# Fitting a Minibinder to the Helical Face of Acylphosphatase

The surface that the binder covers on this acylphosphatase, from the Bacteroidota/Chlorobiota group, is formed by helices and their adjoining loops. Phenylalanines, valines and prolines offer nonpolar packing, while aspartates and exposed backbone groups offer polar partners.

Target sequence: MKKNNMMREWVTRHIIVRGRVQGVGFRVFVRDVAVAFDIRGWVKNNPDGSLELVAHGIKENFQSFVEQIEIGPPSSRVDQVEVQTSEIDTSDSMFRIIA

Starting sequence of the 94-residue binder: MDPKKKEKKNVVIHNSKGDSSLIPYEEDMNLEEALKLALKIIEEDDGVKVDLKSVKQTGLGKLVARVTFTAIDLKTGEEITYLVLFIVSPDNNN

Predicted starting complex, target first:
């Protein structure tokens, strides 16, 4: 029997994080929080010192995921988080550190 | 009981040295029990002594409890800051 009418709303966002966000374990922090929330996508360090993510997950989990990114791990200082809608396709079940 | 409602319970442990780990915890364990277990695991695995007076819940959201504390590395005497997230999330495997 097919499942009726229960589709969770998925969101995809492109996120730039600025501040003291490199060399502080931020990428592994993002990965572990993403896995805990079933968020798919990737994170990388940019040459300009920022952190860049594409993240895809159900809306409820996504809101909590972004809240943790805005706070960051203990050694970081998050000065700015830019969040934009994204159509970037991500791998199905994984969150990866790509650079 | 609602068999369609599944939840995942995870602990994310992160420290000021950049180490991170993700550990599932038992569905019927309350927050106080989970915290005590996490502190024990951290002391044993990382070789640190937690400063219990420093343990503070610094955030409580719908899906996340956030706890911070400091510990002393028993080998080096270095002070290490820990962040522990207790995360409950709906299971997306359906």
């Amino acid at each position: 029997m097919k499942k009726n009418n229960m589709m969770r709303e998925w969101v995809t966002r492109h996120i730039i994080v600025r501040g003291r966000v490199q060399g502080v374990g931020f990428r592994v922090f993002v990965r572990d929080v993403a896995v805990a929330f079933d968020i798919r996508g990737w994170v990388k360090n940019n040459p300009d010192g920022s952190l860049e993510l594409v993240a895809h997950g159900i809306k409820e989990n996504f809101q909590s995921f972004v809240e943790q990114i805005e706070i960051g791990p203990p050694s970081s200082r998050v000065d700015q988080v830019e969040v934009q809608t994204s159509e970037i396709d991500t791998s199905d079940s994984m969150f990866r550190i790509i650079a | 009981m609602d068999p369609k409602k599944k939840e995942k319970k995870n602990v994310v442990i992160h420290n000021s040295k950049g180490d991170s780990s993700l550990i599932p915890y038992e569905e019927d364990m309350n927050l106080e029990e989970a915290l005590k277990l996490a502190l024990k695991i951290i002391e044993e695995d990382d070789g640190v002594k937690v400063d219990l007076k420093s343990v503070k819940q610094t955030g409580l959201g719908k899906l996340v409890a956030r706890v911070t504390f400091t510990a002393i590395d028993l080998k080096t005497g270095e002070e290490i800051t820990y962040l522990v997230l207790f995360i409950v999330s709906p299971d997306n495997n359906n």

The binder lays its strands across target Phe29, Asp32, Ala36 and Phe37, reaching Asp38 on one side and Pro74 on the other. All structures and binding changes here are computed predictions, not observations. Each candidate is made from, and compared with, the best design so far, called the reference. Replacements are always in the binder.

## Leu22 to Val

With Leu22 to Val, the predicted association seems to hold. On strand 2, leucine lies against target Asp32, Val35 and Ala36. The shorter valine gives up only Ala36, a contact that appears dispensable here. The starting design remains the reference.

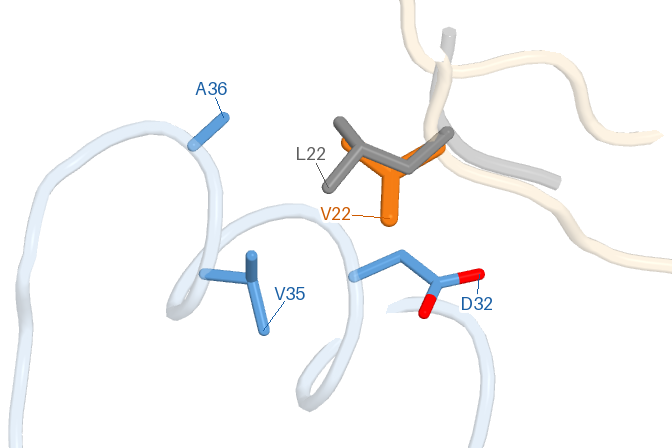
Leu22 to Val beside target Asp32, Val35 and Ala36, with the old side chain gray, the new one orange and target residues blue. Here and below, any dashes link polar atoms that lie close in one sampled model; only those that persist from model to model count as bonds in the text.

## Lys8 to Arg

Computed affinity following Lys8 to Arg is maintained. On strand 1, arginine preserves lysine's hydrogen bond to the target's Val35 backbone but loses its packing and salt bridge with Asp38. Binder Asn92 leaves target Ile58 and hydrogen-bonds to Asp38, perhaps compensating. The reference keeps lysine.

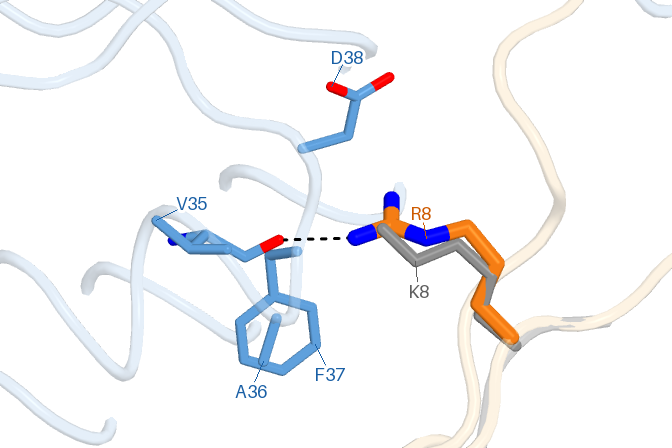
Lys8 to Arg near target Val35 and Asp38.

## Asn15 to Tyr

With Asn15 to Tyr, the modelled complex seems far more loosely bound. This strand 1 asparagine has no persistent target contact, and the tyrosine candidate cannot be placed reliably, so contacts leave the loss unexplained. Asn15 stays.

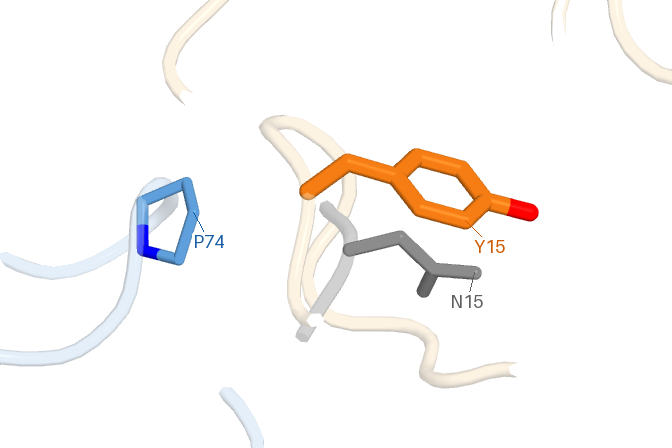
Asn15 to Tyr, shown with target Pro74.

## Ser89 to Lys

The Ser89 to Lys candidate is predicted to bind worse and is dropped. On strand 6, serine hydrogen-bonds to the target's Ala36 backbone and rests against Phe37. Lysine trades these for packing and a salt bridge with target Asp38, the very interactions that binder Lys8 now loses. Binder Leu22 also leaves target Asp32. The lysines may be competing for the same carboxylate.

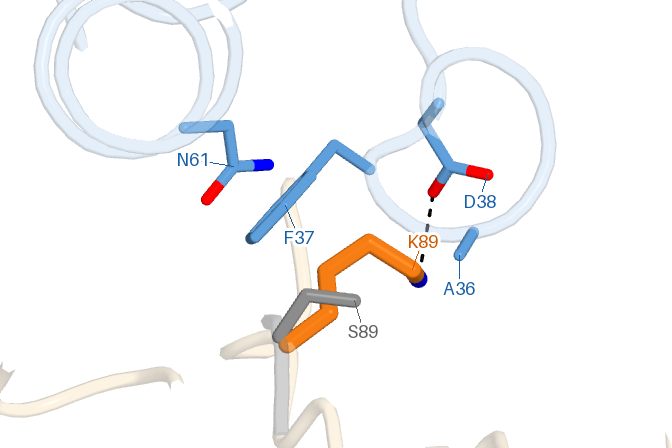
Ser89 to Lys beside target Ala36, Phe37 and Asp38.

## Ser20 to Asp and Leu22 to Arg

Predicted binding after Ser20 to Asp and Leu22 to Arg is much weaker. Serine touches target Val28 and hydrogen-bonds to Asp32, whereas aspartate finds no lasting partner. Arginine only grazes Asp32 in place of leucine's packing, and binder Ser21 loses its backbone hydrogen bond to that residue. Repulsion between carboxylates and lost nonpolar packing are both plausible, but cannot be separated. Neither replacement is kept.

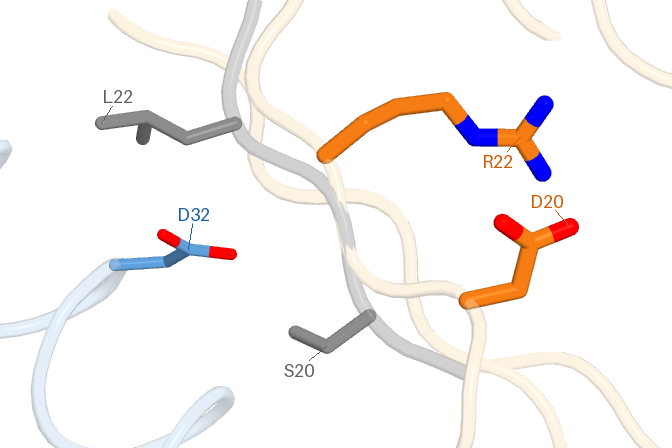
Ser20 to Asp and Leu22 to Arg near target Asp32, with the old binder overlaid on the new pose.

## Glu7 to Lys and Ser21 to Ile

With Glu7 to Lys and Ser21 to Ile, the modelled association seems unchanged. Neither side chain at position 7, on strand 1, steadily engages the target. Position 21 keeps its hydrogen bond to target Asp32, presumably because it uses the binder's backbone. Binder Lys8 and Asn92 lose some packing without evident cost, and the reference stands.

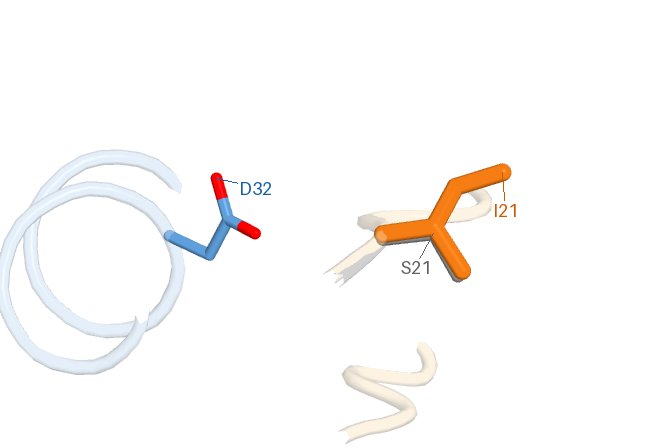
Ser21 to Ile beside target Asp32.

## Leu85 to Tyr

Computed affinity following Leu85 to Tyr decreases sharply. From strand 6, leucine nestles against target Phe29 and Gln68, while tyrosine yields no dependable bound arrangement. A larger, rigid ring with a polar tip probably fits this space poorly. Leucine is retained.

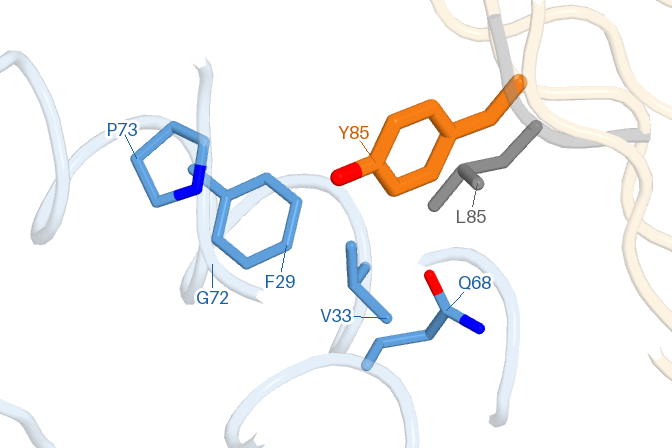
Leu85 to Tyr among target Phe29, Val33 and Gln68.

## Leu63 to Asn

With Leu63 to Asn, the predicted complex seems about as tightly bound. This loop leucine meets target Phe37, Glu60 and Ser64. Asparagine merely brushes Ser64, and binder Arg66 loses its hydrogen bond to the target's Gly72 backbone. These contacts apparently contribute little, but without a gain the reference is unchanged.

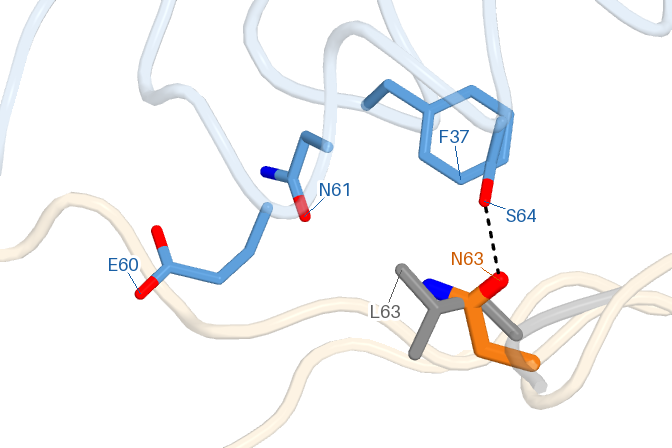
Leu63 to Asn near target Phe37, Glu60 and Ser64.

## Arg66 to Glu

The Arg66 to Glu candidate is expected to bind far worse and is discarded. Arginine reaches from strand 5 to lie against target Ile71 and hydrogen-bond with Gln68 and the Gly72 backbone. With glutamate, the binder's placement becomes uncertain. A shorter, acidic side chain likely lacks the necessary reach and hydrogen-bond donors.

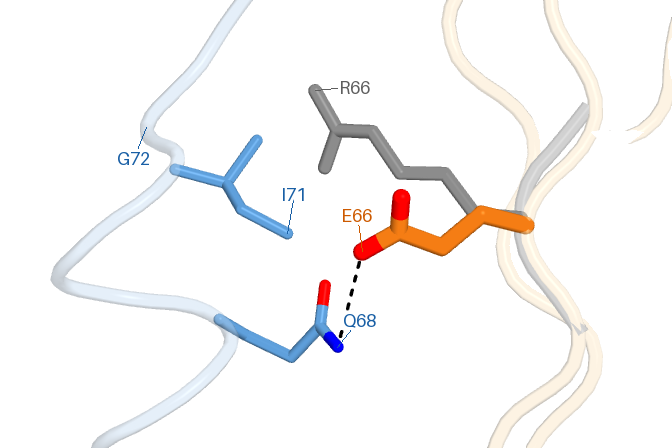
Arg66 to Glu beside target Gln68, Ile71 and Gly72.

## Leu22 to Lys

Modelled binding after Leu22 to Lys is weaker. Lysine abandons leucine's contacts with target Val35 and Ala36 and scarcely reaches Asp32, despite their opposite charges. Binder Val12 loses target Val33, and binder His14 exchanges target Gly25 and Pro73 for Val28. Since valine is tolerated, position 22 seems to prefer branched, nonpolar side chains. Lysine is not adopted.

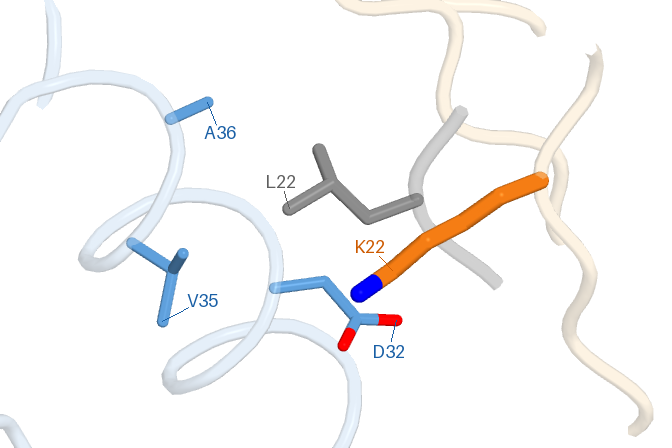
Leu22 to Lys near target Asp32, Val35 and Ala36.

## Glu7 to Ile

With Glu7 to Ile, the predicted association seems to improve. Neither residue makes a sustained target contact, so the interface offers no direct explanation. Isoleucine's preference for strands may help, which would fit the absence of a gain in the earlier candidate containing Lys7. This design becomes the reference.

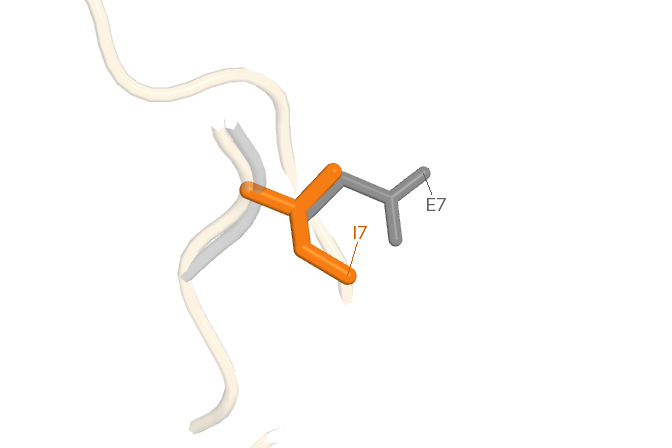
Glu7 to Ile, with no target residue close enough to draw.

## Tyr25 to Phe

Computed affinity following Tyr25 to Phe falls far below that of the new reference. Neither ring in this loop steadily touches the target, yet binder Lys8 loses its packing and salt bridge with target Asp38, and binder Asn10 leaves target Ala36. The hydroxyl may support the binder's own structure. Tyrosine stays.

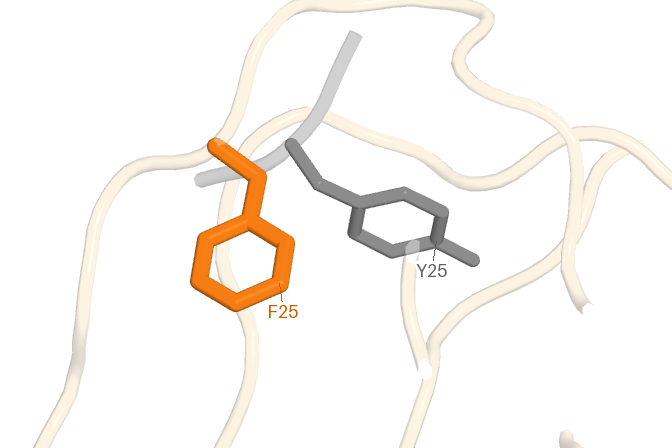
Tyr25 to Phe, with no target residue near enough to show.

## Arg66 to Phe

With Arg66 to Phe, the modelled complex seems much more loosely bound. In the reference, arginine hydrogen-bonds to target Gln68 and leans on Ile71, but phenylalanine gives no trustworthy arrangement. Alongside the glutamate result, this suggests a need for a long, flexible hydrogen-bond donor. Arginine remains.

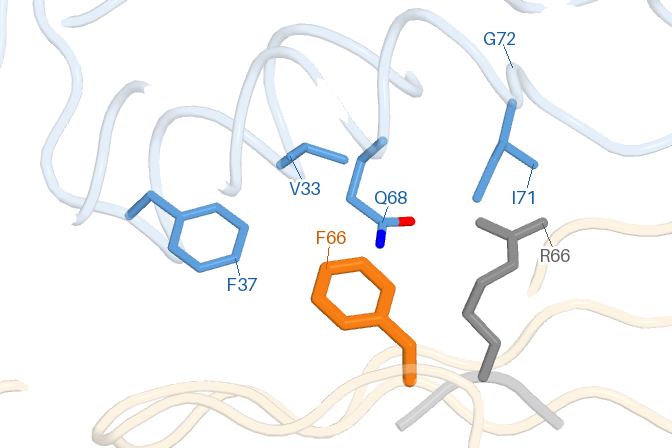
Arg66 to Phe among target Phe37, Gln68 and Ile71.

## Asn10 to Arg

The Asn10 to Arg candidate is predicted to bind worse and is set aside. On strand 1, arginine retains asparagine's contact with target Ala36 and adds a hydrogen bond to the Val35 backbone. The contacts do not account for the decline, although placing another positive charge near binder Lys8 may be costly.

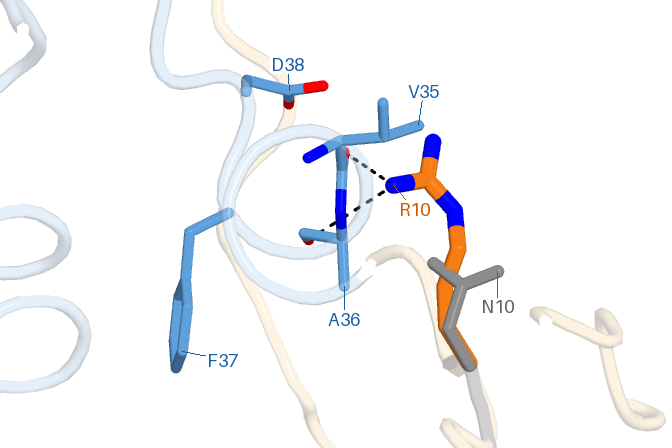
Asn10 to Arg beside target Val35 and Ala36.

## Val64 to Leu

Predicted binding after Val64 to Leu is weaker. Both residues meet target Phe37 from strand 5, and leucine also reaches Gln68. However, binder Leu63 loses target Ser64, and binder Lys8 loses its packing against target Asp38. The extra bulk may unsettle the surrounding fit. Valine is kept.

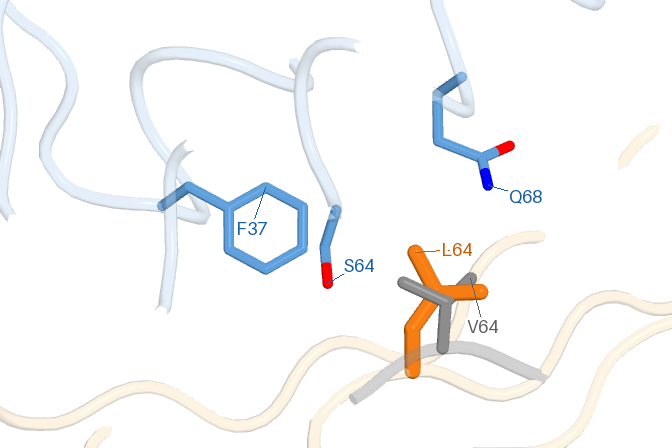
Val64 to Leu near target Phe37, Ser64 and Gln68.

## Ile87 to Leu

With Ile87 to Leu, the computed association seems to deteriorate greatly. Both isomers contact target Ala36 and Phe37 from strand 6. Elsewhere, binder Thr81 gains packing against target Pro74 while binder Lys8 loses it against target Asp38, which hardly explains so large an effect. Branching next to the backbone may suit this strand and surface better. Isoleucine stays.

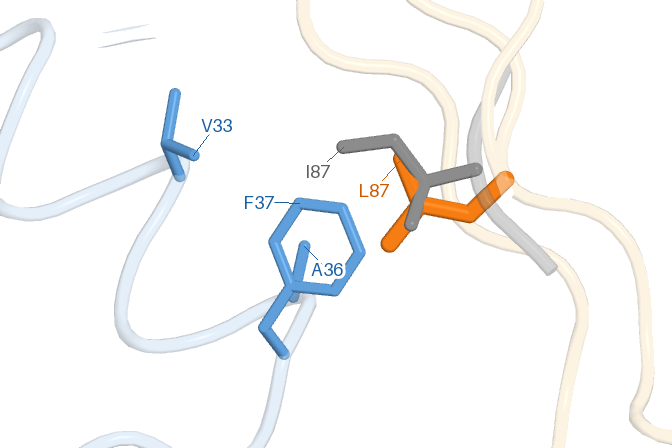
Ile87 to Leu beside target Val33, Ala36 and Phe37.

## Ser20 to Arg

Modelled affinity following Ser20 to Arg decreases steeply. Arginine still touches target Val28 and replaces serine's hydrogen bond to Asp32 with a salt bridge, but it also approaches the target's positive Arg31. Binder Val12 loses target Val33, and binder His14 loses target Pro73 and Pro74. Repulsion and crowding probably outweigh the new ion pair, and serine is retained.

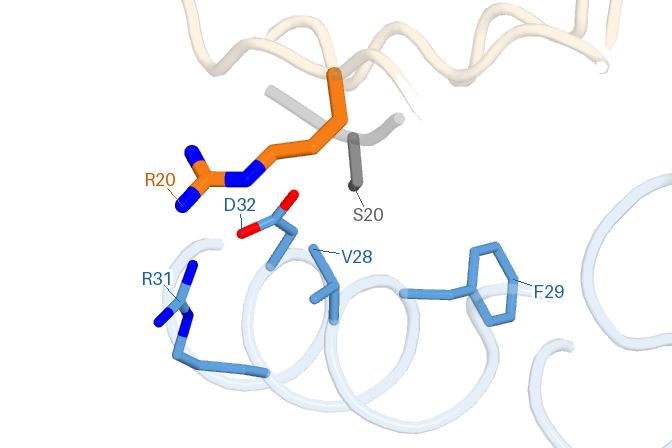
Ser20 to Arg among target Val28, Arg31 and Asp32.

## Leu22 to Val and Asn92 to Ser

With Leu22 to Val and Asn92 to Ser, the predicted complex seems more tightly bound. Valine again keeps target Asp32 and Val35 while releasing Ala36. In the terminal loop, asparagine only skims target Arg8, Asp38, Ile58 and Asn61, whereas serine settles against Trp10 and Asp38 and hydrogen-bonds to Asp38 through its own backbone.

New hydrogen bonds also join the binder's Pro90 backbone to target Asn61 and binder Asn93 to target Arg40. Valine alone was neutral earlier, so the smaller serine may be letting the tail sit closer, though it is not tested alone. Both replacements enter the reference.

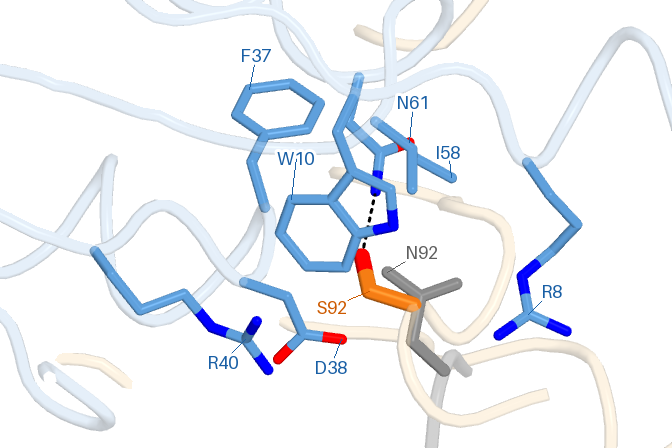
Asn92 to Ser near target Trp10, Asp38, Arg40 and Asn61.

## Ser20 to Asp and Asn93 to Leu

The candidate with Ser20 to Asp and Asn93 to Leu is expected to bind far worse and is dropped. The original residues hydrogen-bond to target Asp32 and Arg40 respectively, and the altered binder has no reliable placement. Aspartate may repel Asp32, and leucine's side chain cannot hydrogen-bond, but their shares of the loss are unknown.

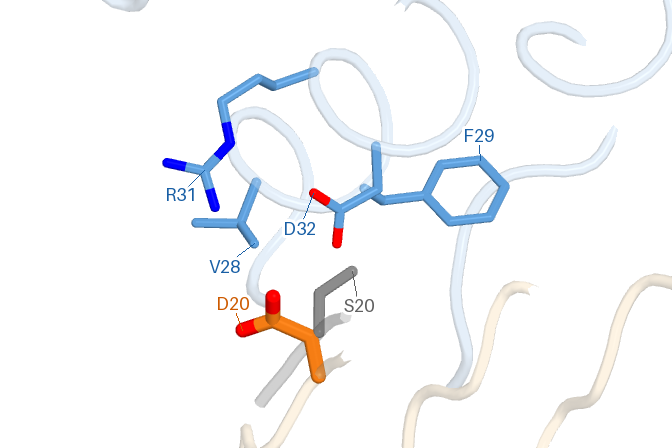
Ser20 to Asp beside target Val28, Arg31 and Asp32.

## The resulting design

The best design carries Glu7 to Ile, Leu22 to Val and Asn92 to Ser. It is predicted to bind better than the starting design, and its interface is modelled with confidence.

Final sequence: MDPKKKIKKNVVIHNSKGDSSVIPYEEDMNLEEALKLALKIIEEDDGVKVDLKSVKQTGLGKLVARVTFTAIDLKTGEEITYLVLFIVSPDSNN

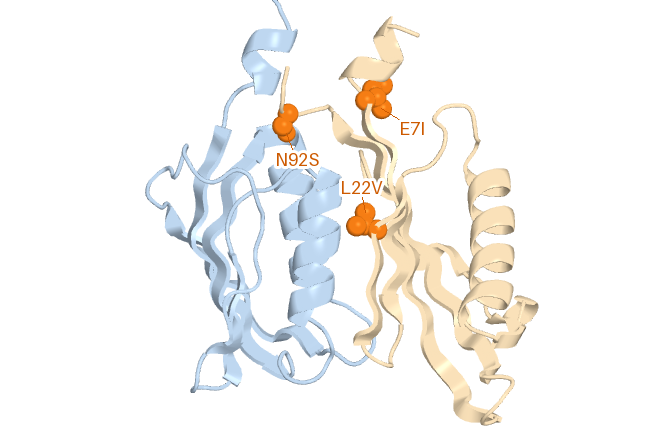
The final complex, with the target pale blue, the binder pale orange and side chains that differ from the start as orange spheres.

## What this surface asks of a binder

The predictions favor closely fitted aliphatic side chains over target Phe29, Ala36 and Phe37, supplied by binder Val64, Leu85 and Ile87. Added bulk at 64 or 85 and shifted branching at 87 are disfavored. Binder Val12, His14 and Leu83 extend this packing but are untested. Position 22 accepts leucine or valine more readily than a long, positive side chain.

Around this patch, the predictions favor small hydrogen-bonding residues at binder positions 20 and 89, facing target Asp32 and the Ala36 backbone, and arginine at 66, reaching target Gln68. A tail with Ser92 and Asn93 appears to suit target Trp10, Asp38 and Arg40. Away from direct contact, binder Ile7, Asn15 and Tyr25 are preferred.

They argue against adding long, positive side chains simply because the target offers aspartates. New salt bridges from binder positions 20 and 89 both come with lost contacts elsewhere and weaker predicted binding.